Substitutions in a minibinder against a bacterial HIT family protein

The target was a bacterial HIT family protein: MTFQLDDRLRDDCHVLGRLPAGLVLLHRNAALPWFILVPETDVAELHQLPDALRISLVGAQDGLARFVARRFECHKLNVAALGNQVRQLHVHVIGRFEGDPCWPGPVWGRLPPGPAYGRAELDDLRAGLGDAIAMVPL

The starting binder was: MAVVRRAKRIRVEAEDGSEPPLTVYRVWIWPNPRTGKYNVFVTLRSASGRVIFRYASTDDDFARVKVRGKTYFVYFEE

A model of the two together, with the target as the first chain:
């Protein structure tokens, strides 16, 4: 079985690296810190994952959430899997702030254009995730 | 309609008056139509070179950010 990242995710995100649980992406719109985990699977739903991969994904989600909350000093996190636009299974881990562009509402379909990350910022995030959760940078 | 801009004149001061052990790398500013304030995305570098990422909301020509328990004022003119 050959995994391939959905083109819309690839277009919308930087690929930061890989974990045993899957790819770690960062949405290009830096208006808030919007990370995405993409398990390397052809199933579209969390309940369809093999047990080992599902357990690994929960661990990765937890580790990523801790990193994001601390590194960006988030007020809250939003963690969700939707899939109505991009069917490929992916889990969002989004840092939220009381004054962010969408607060208190969800970000999907509503986040206005914002700033972009630079190379040095992306490289530092890759290194930080390597240190924190053993992500292999890509 | 958001107009995202990168601040050109940036200055950082510690709230407690000490010399900041960090420098500002980039500051982005754009309006928040829901609050009438500005969103601010600040990246700073520590003395070790680590990038520090902070988001703020402001209606002034500066934003407050906290790093390791200390508050800093990030001024952005123009």
């Amino acid at each position: 079985m050959t995994f391939q990242l959905d083109d819309r995710l690839r277009d919308d995100c930087h690929v930061l690296g890989r974990l045993p649980a899957g790819l770690v992406l960062l949405h290009r719109n830096a208006a808030l810190p919007w990370f995405i985990l993409v398990p390397e699977t052809d199933v579209a739903e969390l309940h369809q994952l093999p047990d080992a991969l599902r357990i690994s994904l929960v661990g990765a989600q937890d580790g990523l959430a801790r990193f994001v909350a601390r590194r960006f000093e988030c007020h809250k996190l939003n963690v969700a899997a939707l899939g109505n636009q991009v069917r490929q299974l992916h889990v969002h881990v989004i840092g939220r702030f009381e004054g962010d562009p969408c607060w208190p509402g969800p970000v999907w379909g509503r986040l206005p254009p914002g700033p972009a990350y630079g190379r040095a910022e992306l490289d530092d995030l890759r290194a930080g995730l390597g240190d924190a959760i053993a992500m292999v940078p890509l | 309609m958001a107009v995202v801009r990168r601040a050109k004149r940036i200055r950082v001061e510690a709230e407690d008056g000490s010399e900041p052990p960090l420098t500002v790398y980039r500051v982005w500013i754009w309006p928040n139509p829901r609050t009438g304030k500005y969103n601010v995305f600040v990246t700073l570098r520590s003395a070790s070179g680590r990038v520090i990422f902070r988001y703020a909301s402001t209606d002034d020509d500066f934003a407050r950010v906290k790093v390791r328990g200390k508050t800093y004022f990030v001024y952005f003119e123009e």

All structures and binding effects described here were computed, and none was measured.

1. The first step was F53A, in binder strand 4. F53 lay against target R71, F72, E121 and L125, all in helices. The substitution was predicted to be strongly destabilizing for binding, and the starting design remained the running best. The variant could not be placed reliably on the target, probably because a methyl group cannot fill the space of a phenyl ring.

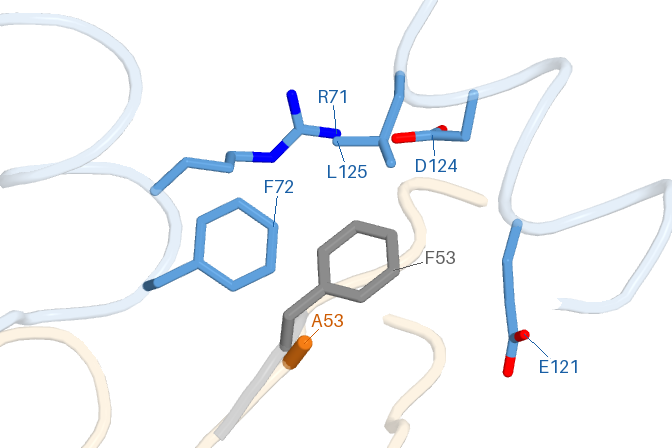
F53A beside target R71, F72, E121, D124 and L125, with the old side chain gray, the new one orange and target residues blue. The close-ups each come from a single predicted structure, whose polar contacts are dashed; the discussion ignores those that don't recur across predictions.

2. V12I changed a strand 1 residue that had no consistent target contact. With this substitution made, binding was expected to be better, and the variant became the running best. I12 had no consistent target contact either, so the interface did not explain the gain.

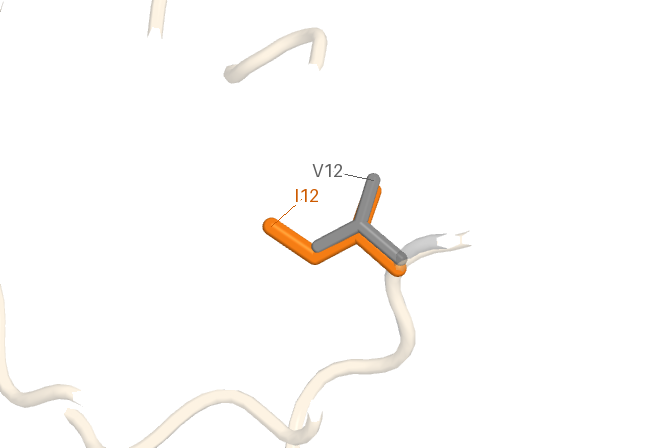
V12I, with no target residue near enough to draw.

3. N39Q, R54S and Y55V came together. N39, in strand 3, touched target P101. In strand 4, R54 formed a salt bridge with target E73 and a hydrogen bond to the target R71 backbone, while Y55 hydrogen-bonded to the target A30 backbone and lay among target A30, A31, L32, P33, F72 and F97. Introduced into the running best, the set produced a large predicted loss in binding and was dropped. No dependable bound position emerged. Losing the charge pair and the tyrosine ring was a plausible cause, although neither was tested alone.

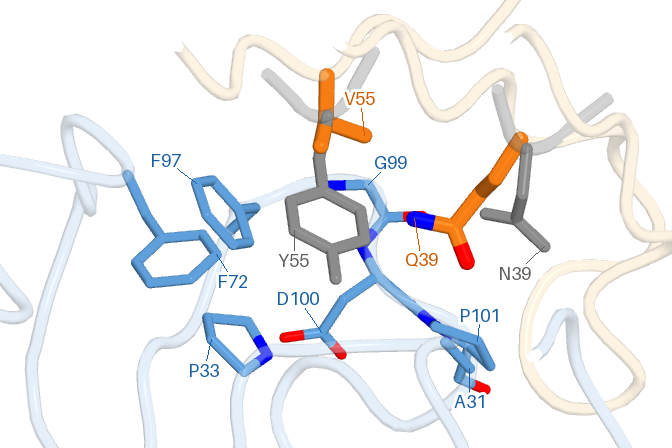
Y55V and N39Q with target A31, P33, F72, F97, G99, D100 and P101.

4. K66H replaced a strand 5 lysine that only grazed target E73. Relative to the running best, it made an equivalent binder in the prediction and was not kept. H66 also grazed that glutamate, suggesting a contact too marginal for the charge to matter.

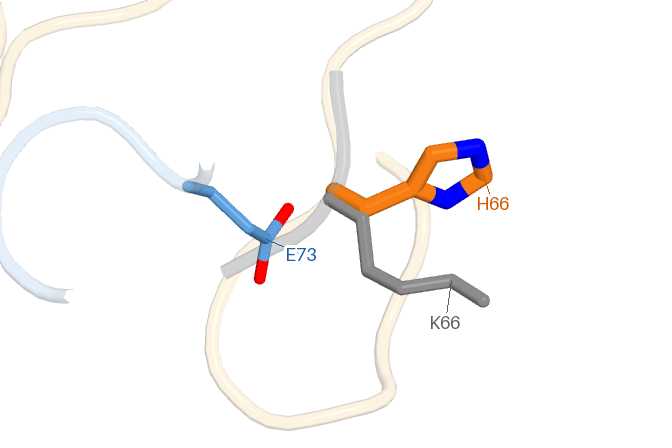
K66H with target E73.

5. This step combined Y25E and W28F in strand 2 with P33Q in a loop. Y25 rested on target E121 and W28 on target P115, while binder P33 had no lasting contact. Predicted binding went up, and all three joined V12I in the running best. F28 still met target P115, whereas E25 and Q33 had no regular partner. Binder R26 gained a hydrogen bond to the target A116 backbone, F53 reached target Y117, and N39 eased away from target P101. The smaller ring may have let neighboring residues settle closer, but no single substitution could be credited.

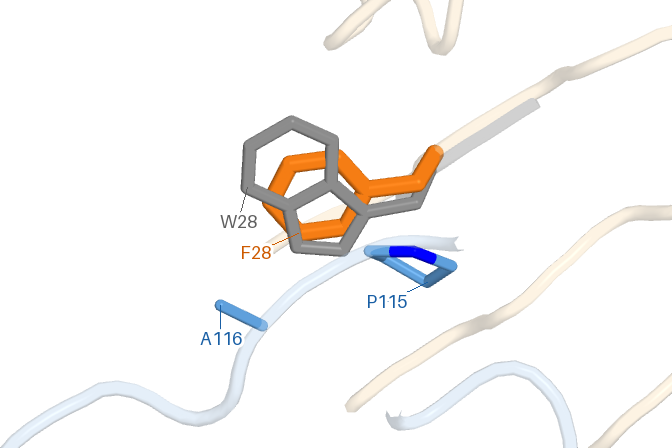
W28F with target P115 and A116.

6. N39R lengthened a side chain that now only brushed target G99 and P101. The computed verdict was neutral for binding, so N39 stayed. The arginine hydrogen-bonded to the target G99 backbone and lay against target G99 and D100. The cost of ordering and desolvating a long, charged side chain may have offset these contacts.

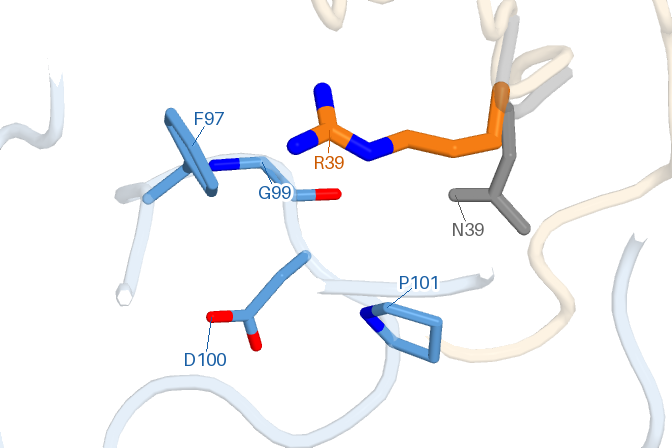
N39R with target F97, G99, D100 and P101.

7. F53A was tried again, now that the ring touched target Y117 as well as R71, F72, E121 and L125. With alanine there, binding was expected to be far poorer, and F53 was retained. Once more no reliable complex emerged, suggesting that the improved design depended on this ring too.

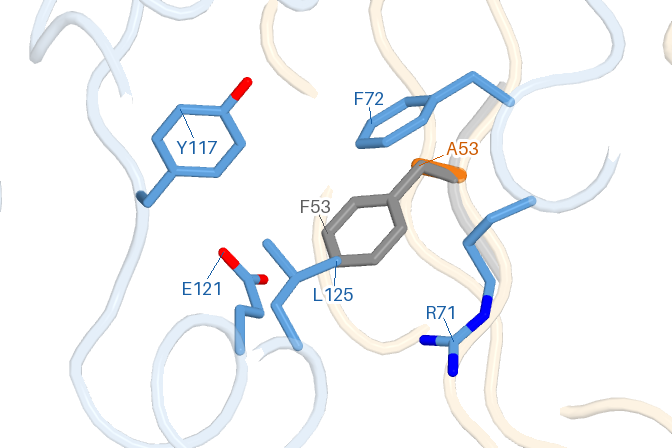
F53A with target R71, F72, Y117, E121 and L125.

8. W30H, F53L and R54K were made together. W30, in strand 2, touched target A31 and P115, F53 sat against the target helices, and R54 paired with target E73. In the running best, they produced a large loss in modelled binding and were discarded. The binder's placement became uncertain. Leucine is still hydrophobic and lysine still positive, so size and shape probably mattered at one or more of the three positions.

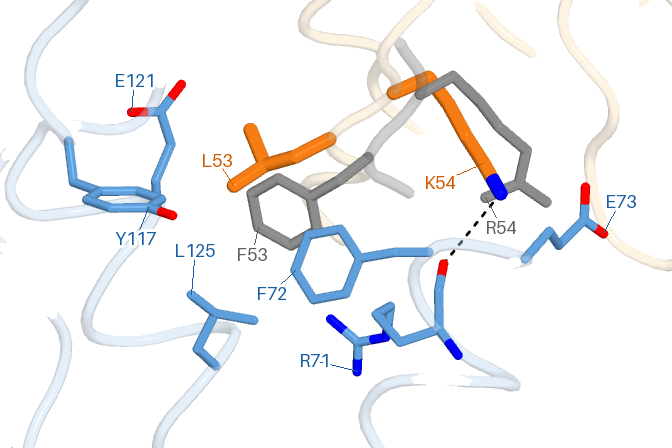
F53L and R54K with target R71, F72, E73, Y117, E121 and L125.

9. Next came W30Y, F41N and V51F. W30 touched target A31 and P115, and F41, in strand 3, covered target A30, P115 and Y117. V51, in strand 4, leaned on target D124 and made backbone hydrogen bonds to target R71 and D124. Relative to the running best, the variant was a poorer predicted binder and was set aside. The binder shifted, with F51 meeting target F72, E121 and L125, while Y30 and N41 made only glancing contacts. Binder R26 and N32 lost their hydrogen bonds to target A116 and G99. The new packing apparently could not make up for a looser hold on the target loops.

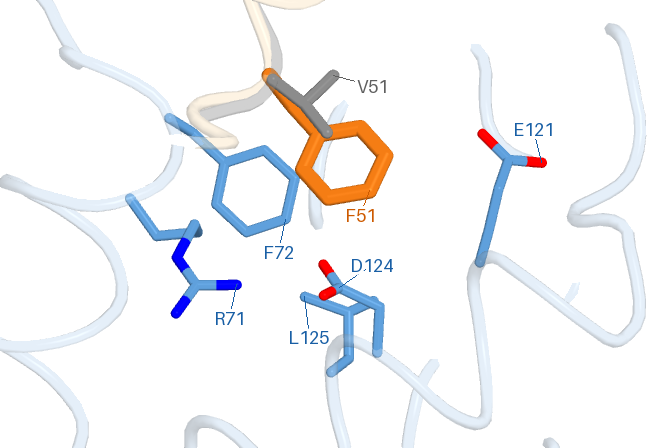
V51F with target R71, F72, E121, D124 and L125, the old binder overlaid on the new pose.

10. F28H, F53W and K66D altered the ring on target P115, the ring against the target helices and the lysine near target E73. Predicted binding fell sharply, leaving the running best unchanged. No trustworthy bound arrangement was found. Tryptophan may have been too bulky for the phenylalanine site, although the more polar H28, or an aspartate near a target glutamate, could have contributed.

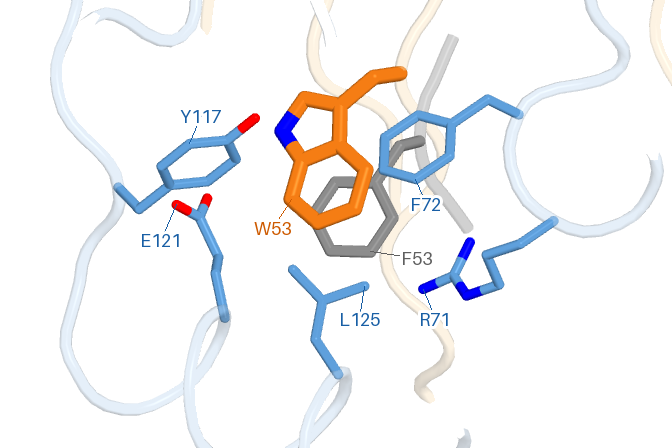
F53W with target R71, F72, Y117, E121 and L125.

11. W30Y, V51F and F53A changed residues that lay, respectively, on target A31 and P115, on target D124, and against both target helices. The set was computed to be strongly destabilizing for binding and was rejected. Y30 moved to target P101, F51 touched target A120, E121 and D124, and A53 kept only target F72. Binder N32 and R34 lost hydrogen bonds to the backbone of target G99 and D100. A ring at position 51 seemed unable to stand in for one at 53.

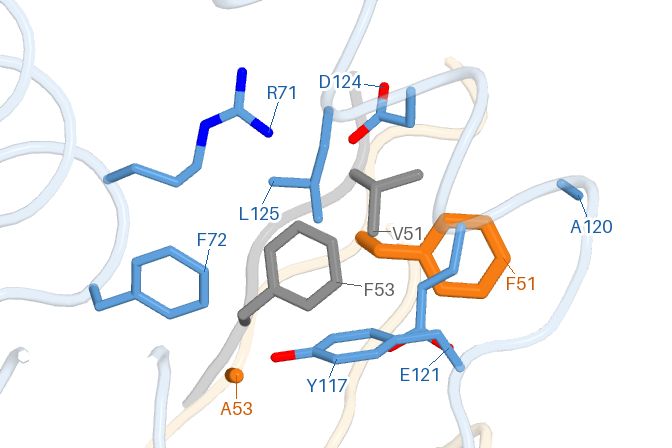
V51F and F53A with target R71, F72, Y117, A120, E121, D124 and L125.

12. M1A shortened the binder's first residue, which had no persistent target contact. With this change, binding was expected to be comparable, and M1 was kept. Alanine found no partner either, as would fit a terminus outside the interface.

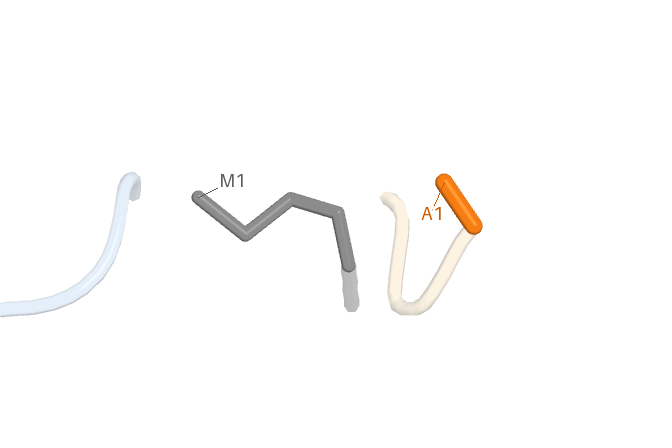
M1A, the old binder overlaid on the new pose, with no target residue near enough to draw.

13. N39L, F41Y and R45L all fell in strand 3. N39 skimmed target G99 and P101, F41 covered target A30, P115 and Y117, and R45 just reached target A120. Introduced into the running best, they produced a predicted loss in binding and were not carried forward. L39 lay against target D100 and P101, and L45 had no stable contact. Y41 kept target P115 and hydrogen-bonded to target E121, but left target A30 and Y117. Its hydroxyl may have drawn the ring from a better nonpolar seat, though this step did not isolate that effect.

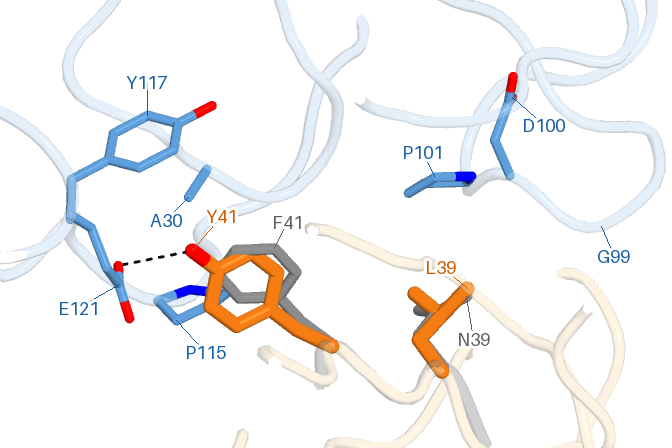
F41Y and N39L with target A30, G99, D100, P101, P115, Y117 and E121.

14. W30Y, F53A and Y55V replaced three aromatic residues that together spanned the target's A30 to P33 loop, F97, P115 and both helices. Relative to the running best, they made a far poorer binder in the prediction and were dropped. The variant had no well-defined bound position. F53A alone had done the same, so the effect of the other two could not be judged.

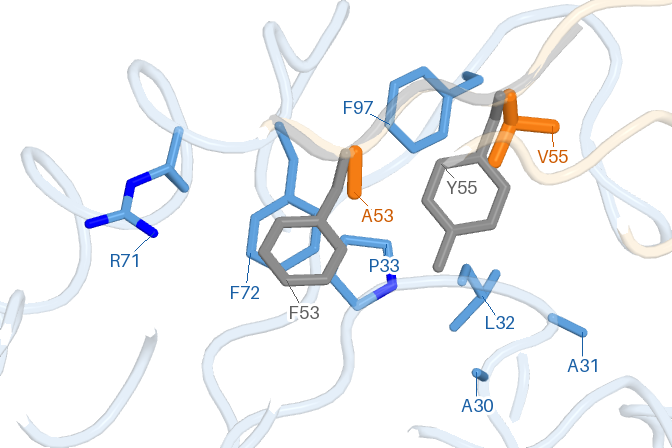
Y55V and F53A with target A30, A31, L32, P33, R71, F72 and F97.

15. This step joined F41V, R50N and R54V. F41 touched target A30, P115 and Y117, R50 in strand 4 sat against the like-charged target R71, and R54 bonded to target R71 and E73. Modelled binding went steeply down, and the running best stood. In a shifted complex, V41 kept only target P115, N50 touched target R71 and hydrogen-bonded to target E73, and V54 had no regular partner. Binder W30 also left target A31 and P115. Any relief of charge repulsion was probably outweighed by the lost packing and the loss of R54's bonds.

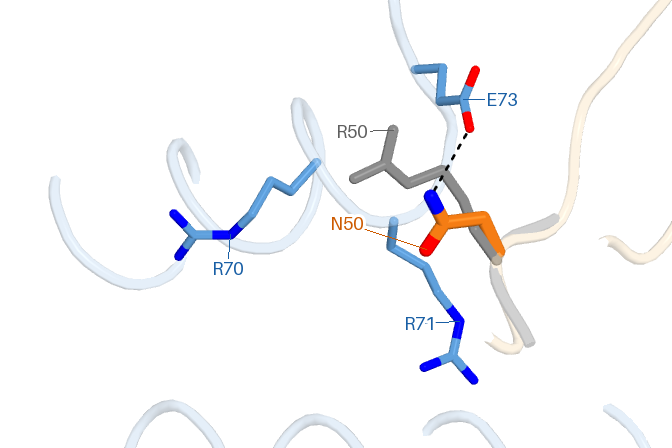
R50N with target R70, R71 and E73, the old binder overlaid on the new pose.

16. K66I replaced the lysine that lightly touched target E73. The predicted verdict was neutral for binding, and K66 remained. Isoleucine made the same faint contact as lysine and histidine, again suggesting that this position contributed little.

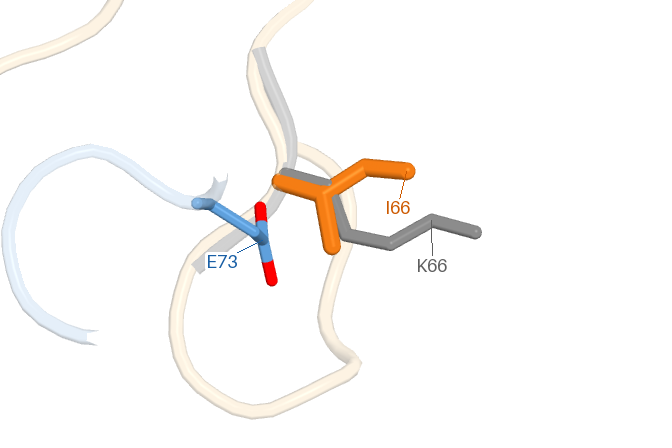
K66I with target E73.

17. F28E, F41L and R54M changed two rings that shared target P115 and the arginine paired with target E73. With these substitutions made, binding was expected to be much poorer, and none was kept. No reliable complex was obtained. Glutamate is a poor partner for a proline ring, leucine lacks a flat face and methionine cannot form a salt bridge, so any of the three might have contributed.

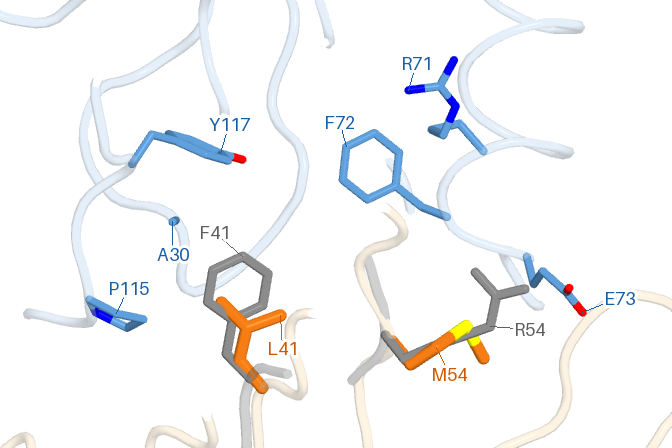
F41L and R54M with target A30, R71, F72, E73, P115 and Y117.

The best design overall carried V12I, Y25E, W28F and P33Q, had a confidently modelled interface, and was predicted to bind better than the start: MAVVRRAKRIRIEAEDGSEPPLTVERVFIWPNQRTGKYNVFVTLRSASGRVIFRYASTDDDFARVKVRGKTYFVYFEE

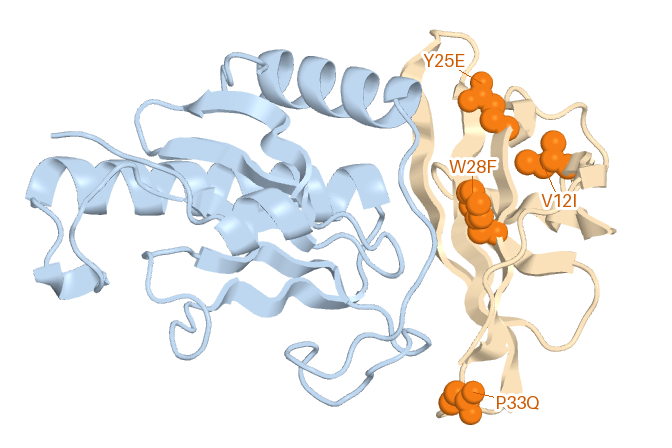
The final complex, with the target pale blue, the binder pale orange and side chains that differ from the start as orange spheres.

Against this target, the predictions most clearly favored phenylalanine at binder position 53, set among target R71, F72, Y117, E121 and L125. Alanine alone caused a large predicted loss, as did combinations containing leucine or tryptophan. On the weaker evidence of grouped substitutions, they also favored aromatic side chains on the target loops: Y55 on target A30 to P33, and F28, W30 and F41 around target P115. The same kind of evidence supported arginine at 54, opposite target E73.

Polar contacts completed the modelled interface, including binder R26 and T43 with target E121, binder N32 and R34 with the backbone around target G99, and the V51 backbone with target R71 and D124. Binder positions 1, 39 and 66 tolerated the single substitutions tried, without predicted benefit. The predictions favored keeping the four accepted substitutions, and avoiding designs that resized the ring at 53, replaced W30, F41 or Y55 with smaller or more polar side chains, or gave up R54.